# Mutating a nanobody against a DUF2528 family protein

The target, a DUF2528 family protein from Hyphomicrobiales: MKTFEFEVTQRIKVQIDEAKFTPEMMEEFNRCISDFGTDEYAFERHGEHIAQLAGRGYEEFLPSDSVEGYGPIREAGIKVEILEDHFQIDRVGAP

The starting nanobody: EVQLVESGGGLVQPGGSLRLSCAASRFTYPFALRYWVRQAPGKGLEWVSEINGNGSSTKYPDSVKGRFTISRDNAKNTLYLQMNSLRPEDTAVYYCAAPIVFIFAGGARVEEEYRGQGTLVTVSS

Here is the predicted structure of the unmutated complex.
Amino acid sequence: MKTFEFEVTQRIKVQIDEAKFTPEMMEEFNRCISDFGTDEYAFERHGEHIAQLAGRGYEEFLPSDSVEGYGPIREAGIKVEILEDHFQIDRVGAP
Amino acid sequence: EVQLVESGGGLVQPGGSLRLSCAASRFTYPFALRYWVRQAPGKGLEWVSEINGNGSSTKYPDSVKGRFTISRDNAKNTLYLQMNSLRPEDTAVYYCAAPIVFIFAGGARVEEEYRGQGTLVTVSS
């Protein structure tokens, strides 16, 4: 058996429409899904969560997708792009 | 295929303890594991505990408050129920549940709910 370890680096751009992420929506998300707060950092927490879902390959965030918490992406005001010019694969432990 | 599998049930004497687990496989909804319900013989479903997605808020009915503790391990996509000071009336099949919730203007809606096949807890002398 041969074993290799690699480190995969991605940069993910997440855009959130502030008009869709109203205080009411965010409070309901906090109650029903997970508490990301309503302070000045709440948008960043949503962005990080969205990036994790995309980076893990759980969700593509295509307009035809539906995502837990956000619902139909066509209506959610979320856009996600994996930036291909920052995609890297490195072998762990190579000199 | 998405599967929720409860485990950890069994026969225990009154006053004893059990820890239930709910493992989700092929499950891409990191916050959907949310609550436990139970069904005693000949009865309907009873809500037993609920936890929010990051584990910061838990809720219990008076019948189990102080005796049961819900928790989650999001890295393992697993939900737990620690049951202490068990009583004969806690005898039931215990199910974990994962509602898929969408937020719309005007509130939240459950679009789909997953539930396991359950694990039997029997509390008897």

Residues are numbered sequentially along each chain, without an antibody numbering scheme. One side of the target site is a helical stretch from M25 to I33, followed by loop residues S34 and D35. The other includes L53, Y58, E59 and the loop from S66 to P72. All three of the nanobody's binding loops, CDR1 to CDR3, reach this surface.

Every structure and outcome here is computed rather than measured, so real binding may differ. Each round mutates the parent sequence, meaning the best design so far, and is compared with it.

## Round 1: Y29Q

Q: What happens when glutamine replaces Y29 in CDR1?

A: Computed binding goes down sharply with Y29Q. The tyrosine rests against target E68, and without it the nanobody cannot be placed reliably. A flexible amide may be a poor substitute for the broad ring.

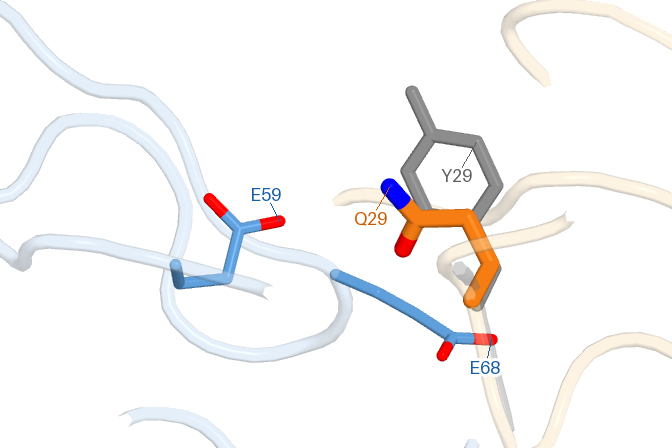
Y29Q near target E59 and E68, with the old side chain gray, the new one orange and target residues blue. Here and below, any dashes link polar atoms that lie close in one sampled model; the text follows the consensus of the predictions, so the two can differ.

## Round 2: R34L

Q: How does leucine do in place of CDR1's R34?

A: With R34L, computed binding goes up, and the mutation joins the parent sequence. The arginine hydrogen-bonds to the backbone of target C32, whereas leucine has no lasting contact, so the benefit is probably indirect.

Nearby, binder R26 gains a salt bridge to target E68, and binder Y29 moves from E68 onto target L53 and Y58. These gains may outweigh the contacts that binder P30 and F31 lose with target L53 and I33.

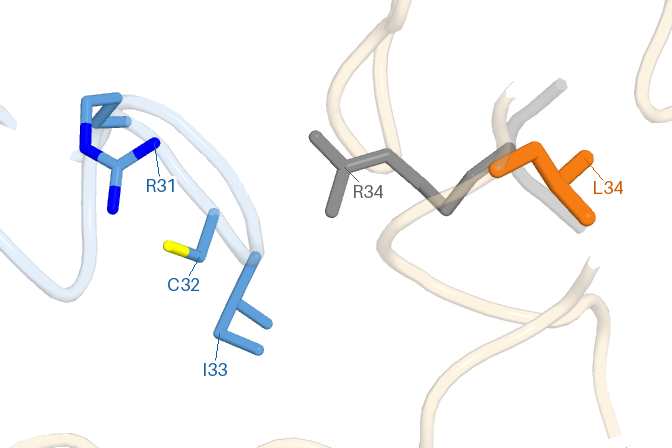
R34L beside target R31, C32 and I33.

## Round 3: V101F and F104G

Q: What if CDR3 gains one ring and loses another?

A: V101F with F104G sends computed binding far down. In the parent sequence, V101 touches target C32, F104 lies against a largely hydrophobic patch including target F21, M25 and F29, and both form backbone hydrogen bonds with target G69. The mutant has no dependable pose, and this round cannot separate the two mutations.

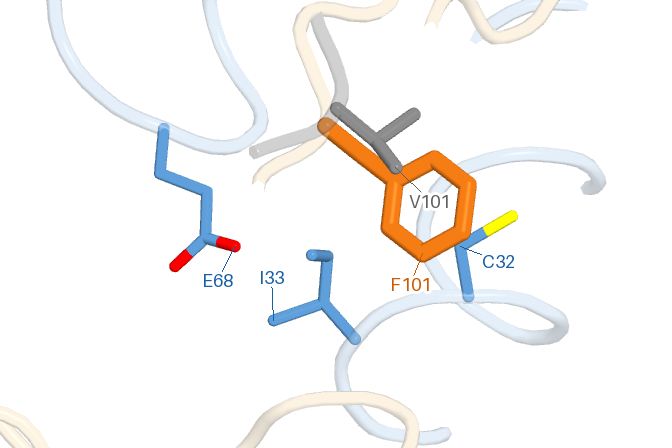
V101F with target C32, I33 and E68.

## Round 4: Y29L

Q: Can leucine stand in for binder Y29?

A: Computed binding drops steeply with Y29L. Leucine keeps the packing against target L53 and Y58 but loses the contact and hydrogen bond with E59. Hydrophobic contact alone seems insufficient here.

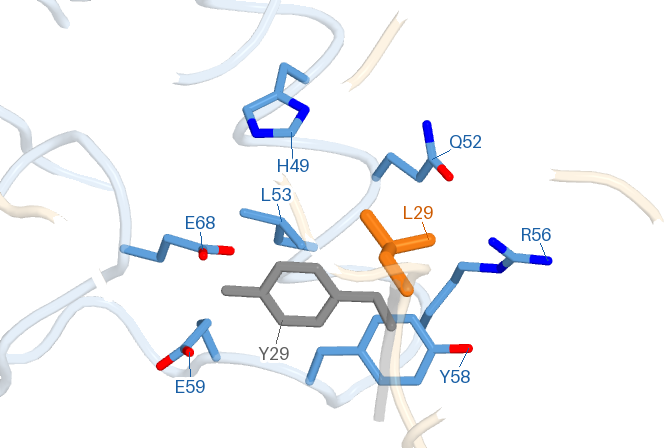
Y29L among target residues including L53, Y58 and E59.

## Round 5: I103Y and A105H

Q: What do two larger side chains do in CDR3?

A: Together, I103Y and A105H take computed binding down a long way. Binder I103 nestles among target M25, E28, F29 and C32, while A105 meets target E75 and A76. No reliable complex emerges afterward, perhaps because of crowding at either position.

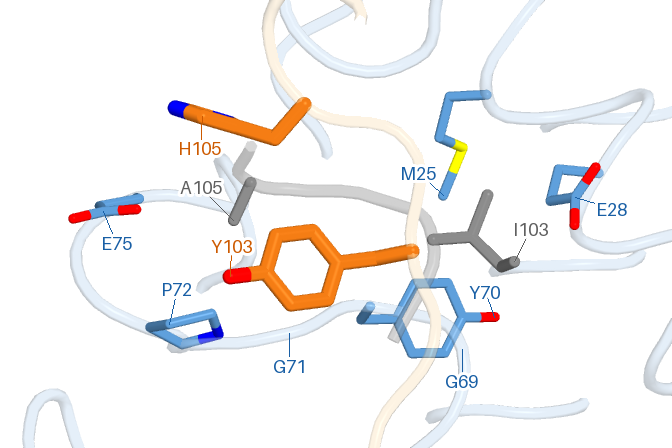
I103Y and A105H with target residues including M25, E28 and E75.

## Round 6: L33W

Q: How does tryptophan fare at position 33 of CDR1?

A: L33W lowers computed binding greatly. The leucine touches target C32 and shares a backbone hydrogen bond with it. The mutant's placement is uncertain, but a bulky indole may not fit where the two backbones run so close.

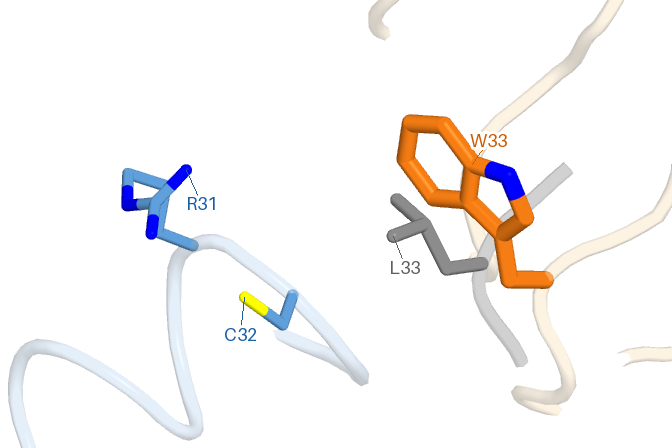
L33W next to target R31 and C32.

## Round 7: Y29F and A108P

Q: What about removing Y29's hydroxyl and adding a proline to CDR3?

A: Computed binding goes down with Y29F and A108P. Proline touches target E28 as alanine does, but phenylalanine holds none of the tyrosine's contacts steadily. Binder A32 and N52 also lose their packing against target I33 and C32. The hydroxyl may anchor the ring at target E59, though the proline could share the blame.

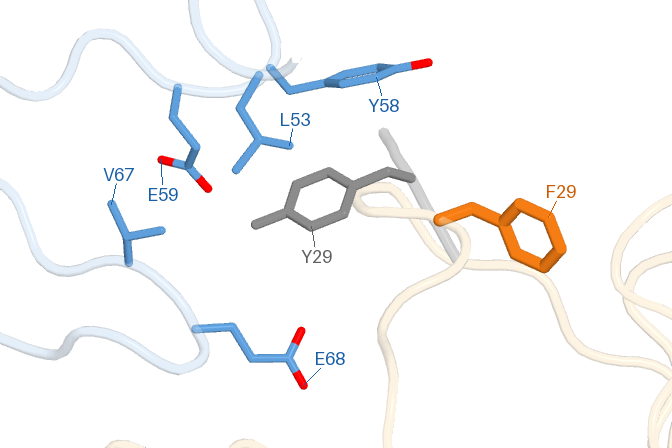
Y29F near target L53, Y58 and E59.

## Round 8: Y29H and I103L

Q: What comes of histidine at binder position 29 and leucine at 103?

A: A large fall in computed binding follows Y29H with I103L. No trustworthy pose remains to show what becomes of either residue's contacts. The shorter histidine may miss target E59, or leucine's different branching may fit poorly against the target helix.

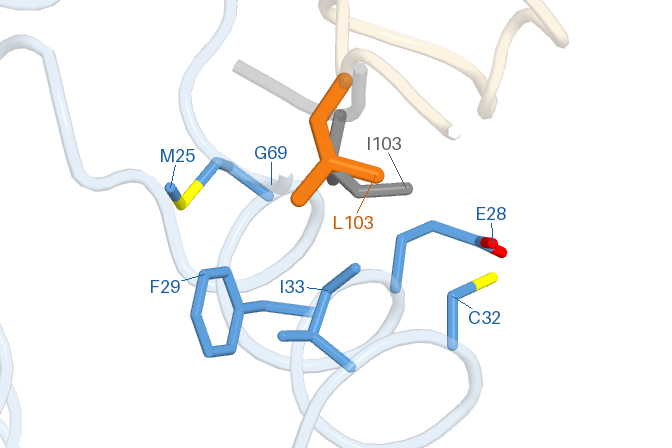
I103L with target M25, E28, F29 and C32.

## Round 9: N54R

Q: Does arginine suit position 54 in CDR2?

A: N54R pushes computed binding far down. The asparagine sits against target S34, and the arginine version finds no settled position. Acidic target D35 is close, yet the positive charge brings no apparent help, possibly because the side chain is too long.

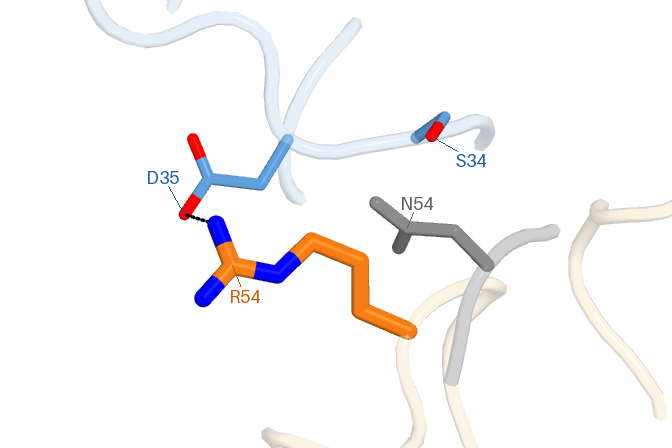
N54R beside target S34 and D35.

## Round 10: Y29N and K59F

Q: What if binder Y29 becomes asparagine and CDR2's K59 becomes phenylalanine?

A: Computed binding goes down heavily under Y29N and K59F, leaving no clear pose. The lysine touches target R31, so replacing it removes a pairing of like charges. Any relief may be swamped by losing the tyrosine's contacts with target L53, Y58 and E59, but neither mutation is tested alone.

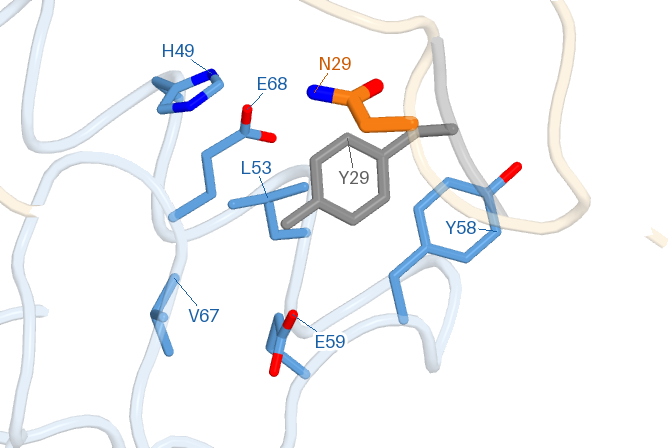
Y29N among target residues including L53, Y58 and E59.

## Round 11: N52E

Q: How does a negative charge do at CDR2's N52?

A: With N52E, computed binding falls sharply. The asparagine hydrogen-bonds to the backbone of target N30 and touches C32, while glutamate forms a salt bridge with target R31. The nanobody shifts, gaining hydrogen bonds to target I33 and E68, but binder Y29 leaves target L53, Y58 and E59 for H49. The new contacts apparently do not repay that displacement.

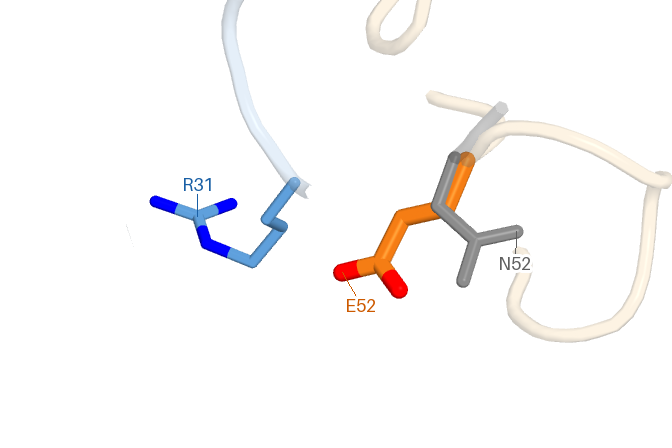
N52E and target R31, with the old binder laid onto the new pose.

## Round 12: F102L

Q: Can leucine take over from F102 in CDR3?

A: F102L brings computed binding down by a wide margin. The ring spans target S66, V67, E68, G71 and P72, and the mutant cannot be positioned with confidence. A flat aromatic face probably covers this loop better than leucine can.

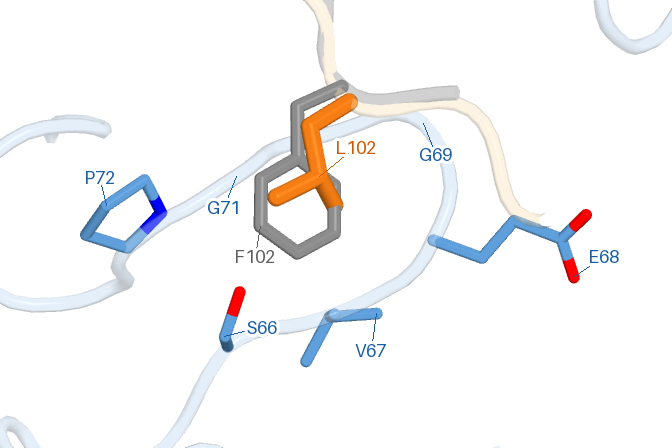
F102L against target S66 to G69, G71 and P72.

## Round 13: P30R

Q: What happens when CDR1's P30 becomes arginine?

A: Computed binding plunges with P30R, and the pose becomes uncertain. The proline only grazes target E68, so its contacts do not explain the result. Its rigidity may help shape the loop that carries binder Y29.

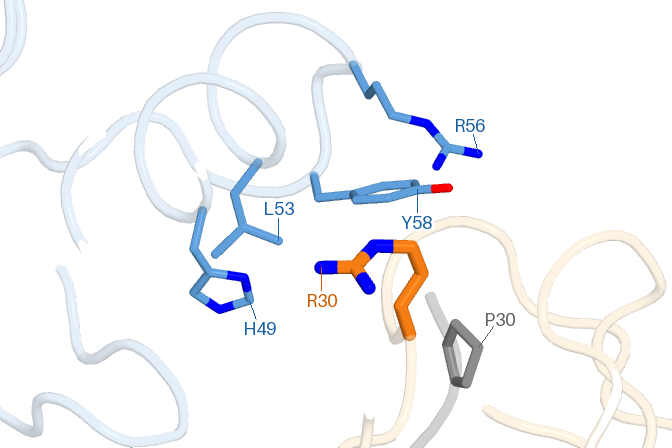
P30R near target H49, L53, R56 and Y58.

## Round 14: N54D and F104G

Q: What do aspartate at binder position 54 and glycine at 104 do together?

A: Computed binding goes up with N54D and F104G, and both enter the parent sequence. Aspartate stays against target S34 and adds a hydrogen bond to the backbone of D35. Glycine gives up the hydrophobic patch and its backbone bond to target G69, and binder L33 stops packing against target C32.

The new hydrogen bond may help, or glycine may relax CDR3, but neither mutation can be credited alone. Since F104 is dispensable here, V101F becomes the likelier culprit in round 3.

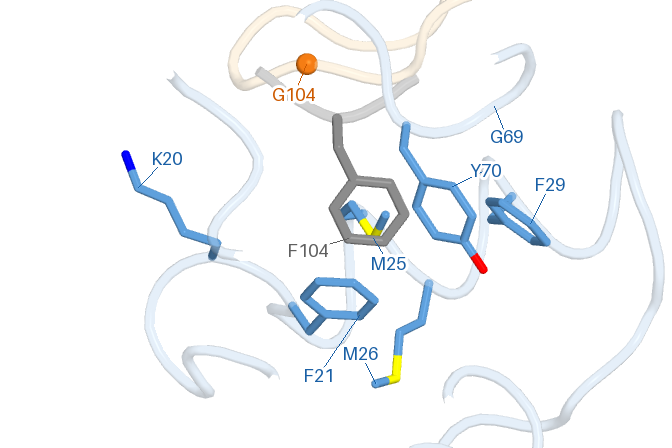
F104G with target residues including F21, M25, F29 and Y70.

## Round 15: N52I and G53I

Q: How do two isoleucines fare in CDR2?

A: N52I with G53I moves computed binding down. Both isoleucines touch target S34, but the hydrogen bonds from these positions to the backbone of target N30 and I33 disappear. Binder D54 and I103 also lose packing against target S34 and C32. Added bulk seems a poor trade for those bonds.

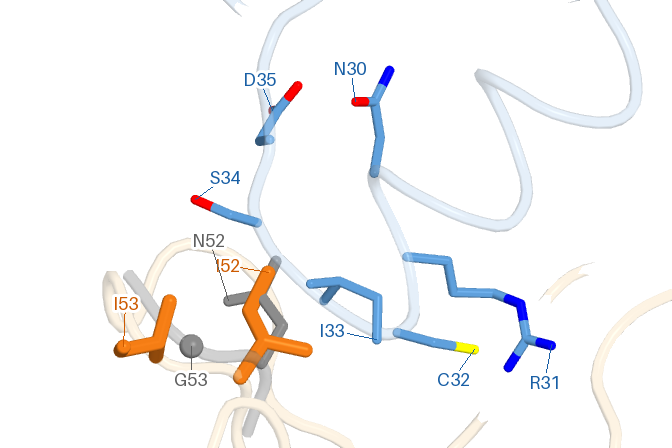
N52I and G53I along target N30 to D35.

## Round 16: I103P

Q: What does proline do at position 103 of CDR3?

A: Computed binding goes far down with I103P, and no credible pose remains. The isoleucine fits against the target helix and shares a backbone hydrogen bond with target G69. Proline has less reach, restricts the backbone and lacks an amide hydrogen, so it may disrupt both interactions.

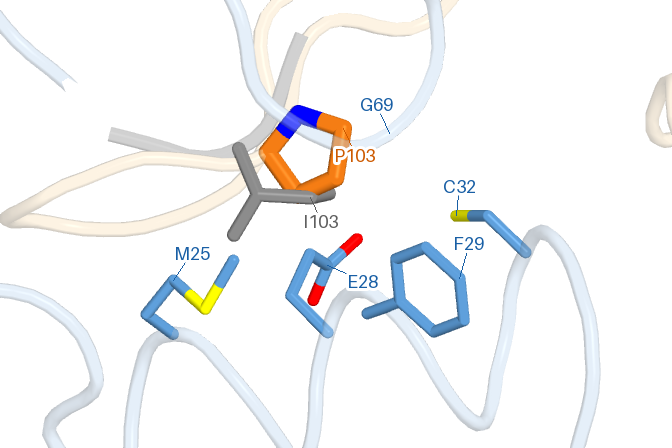
I103P with target M25, E28, F29, C32 and G69.

## The final design: R34L, N54D and F104G

The best design overall: EVQLVESGGGLVQPGGSLRLSCAASRFTYPFALLYWVRQAPGKGLEWVSEINGDGSSTKYPDSVKGRFTISRDNAKNTLYLQMNSLRPEDTAVYYCAAPIVFIGAGGARVEEEYRGQGTLVTVSS

Its computed binding is far above that of the starting nanobody, and its interface is predicted with moderate confidence.

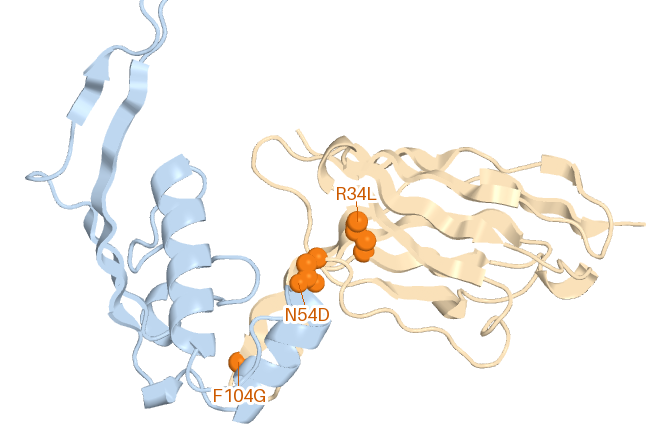
The final complex, with the target pale blue, the binder pale orange and the side chains that differ from the start as orange spheres.

## What this target wants

In CDR1, the predictions favor tyrosine at 29, with its ring against target L53 and Y58 and a hydrogen bond to E59. They also prefer proline at 30 and leucine at 33 and 34 over the larger residues tried, with binder R26 pairing with target E68.

In CDR2, they favor compact residues that hydrogen-bond to the target's backbone: asparagine at 52, glycine at 53 and aspartate at 54, the last tested only alongside glycine at 104.

In CDR3, they favor the hydrophobic run of V101, F102 and I103. The aromatic ring covers the target loop, while its branched neighbors meet the helix and form backbone bonds with target G69.

The predictions argue against adding bulk at these close contacts, putting proline at 103, or gaining a salt bridge at the cost of displacing binder Y29.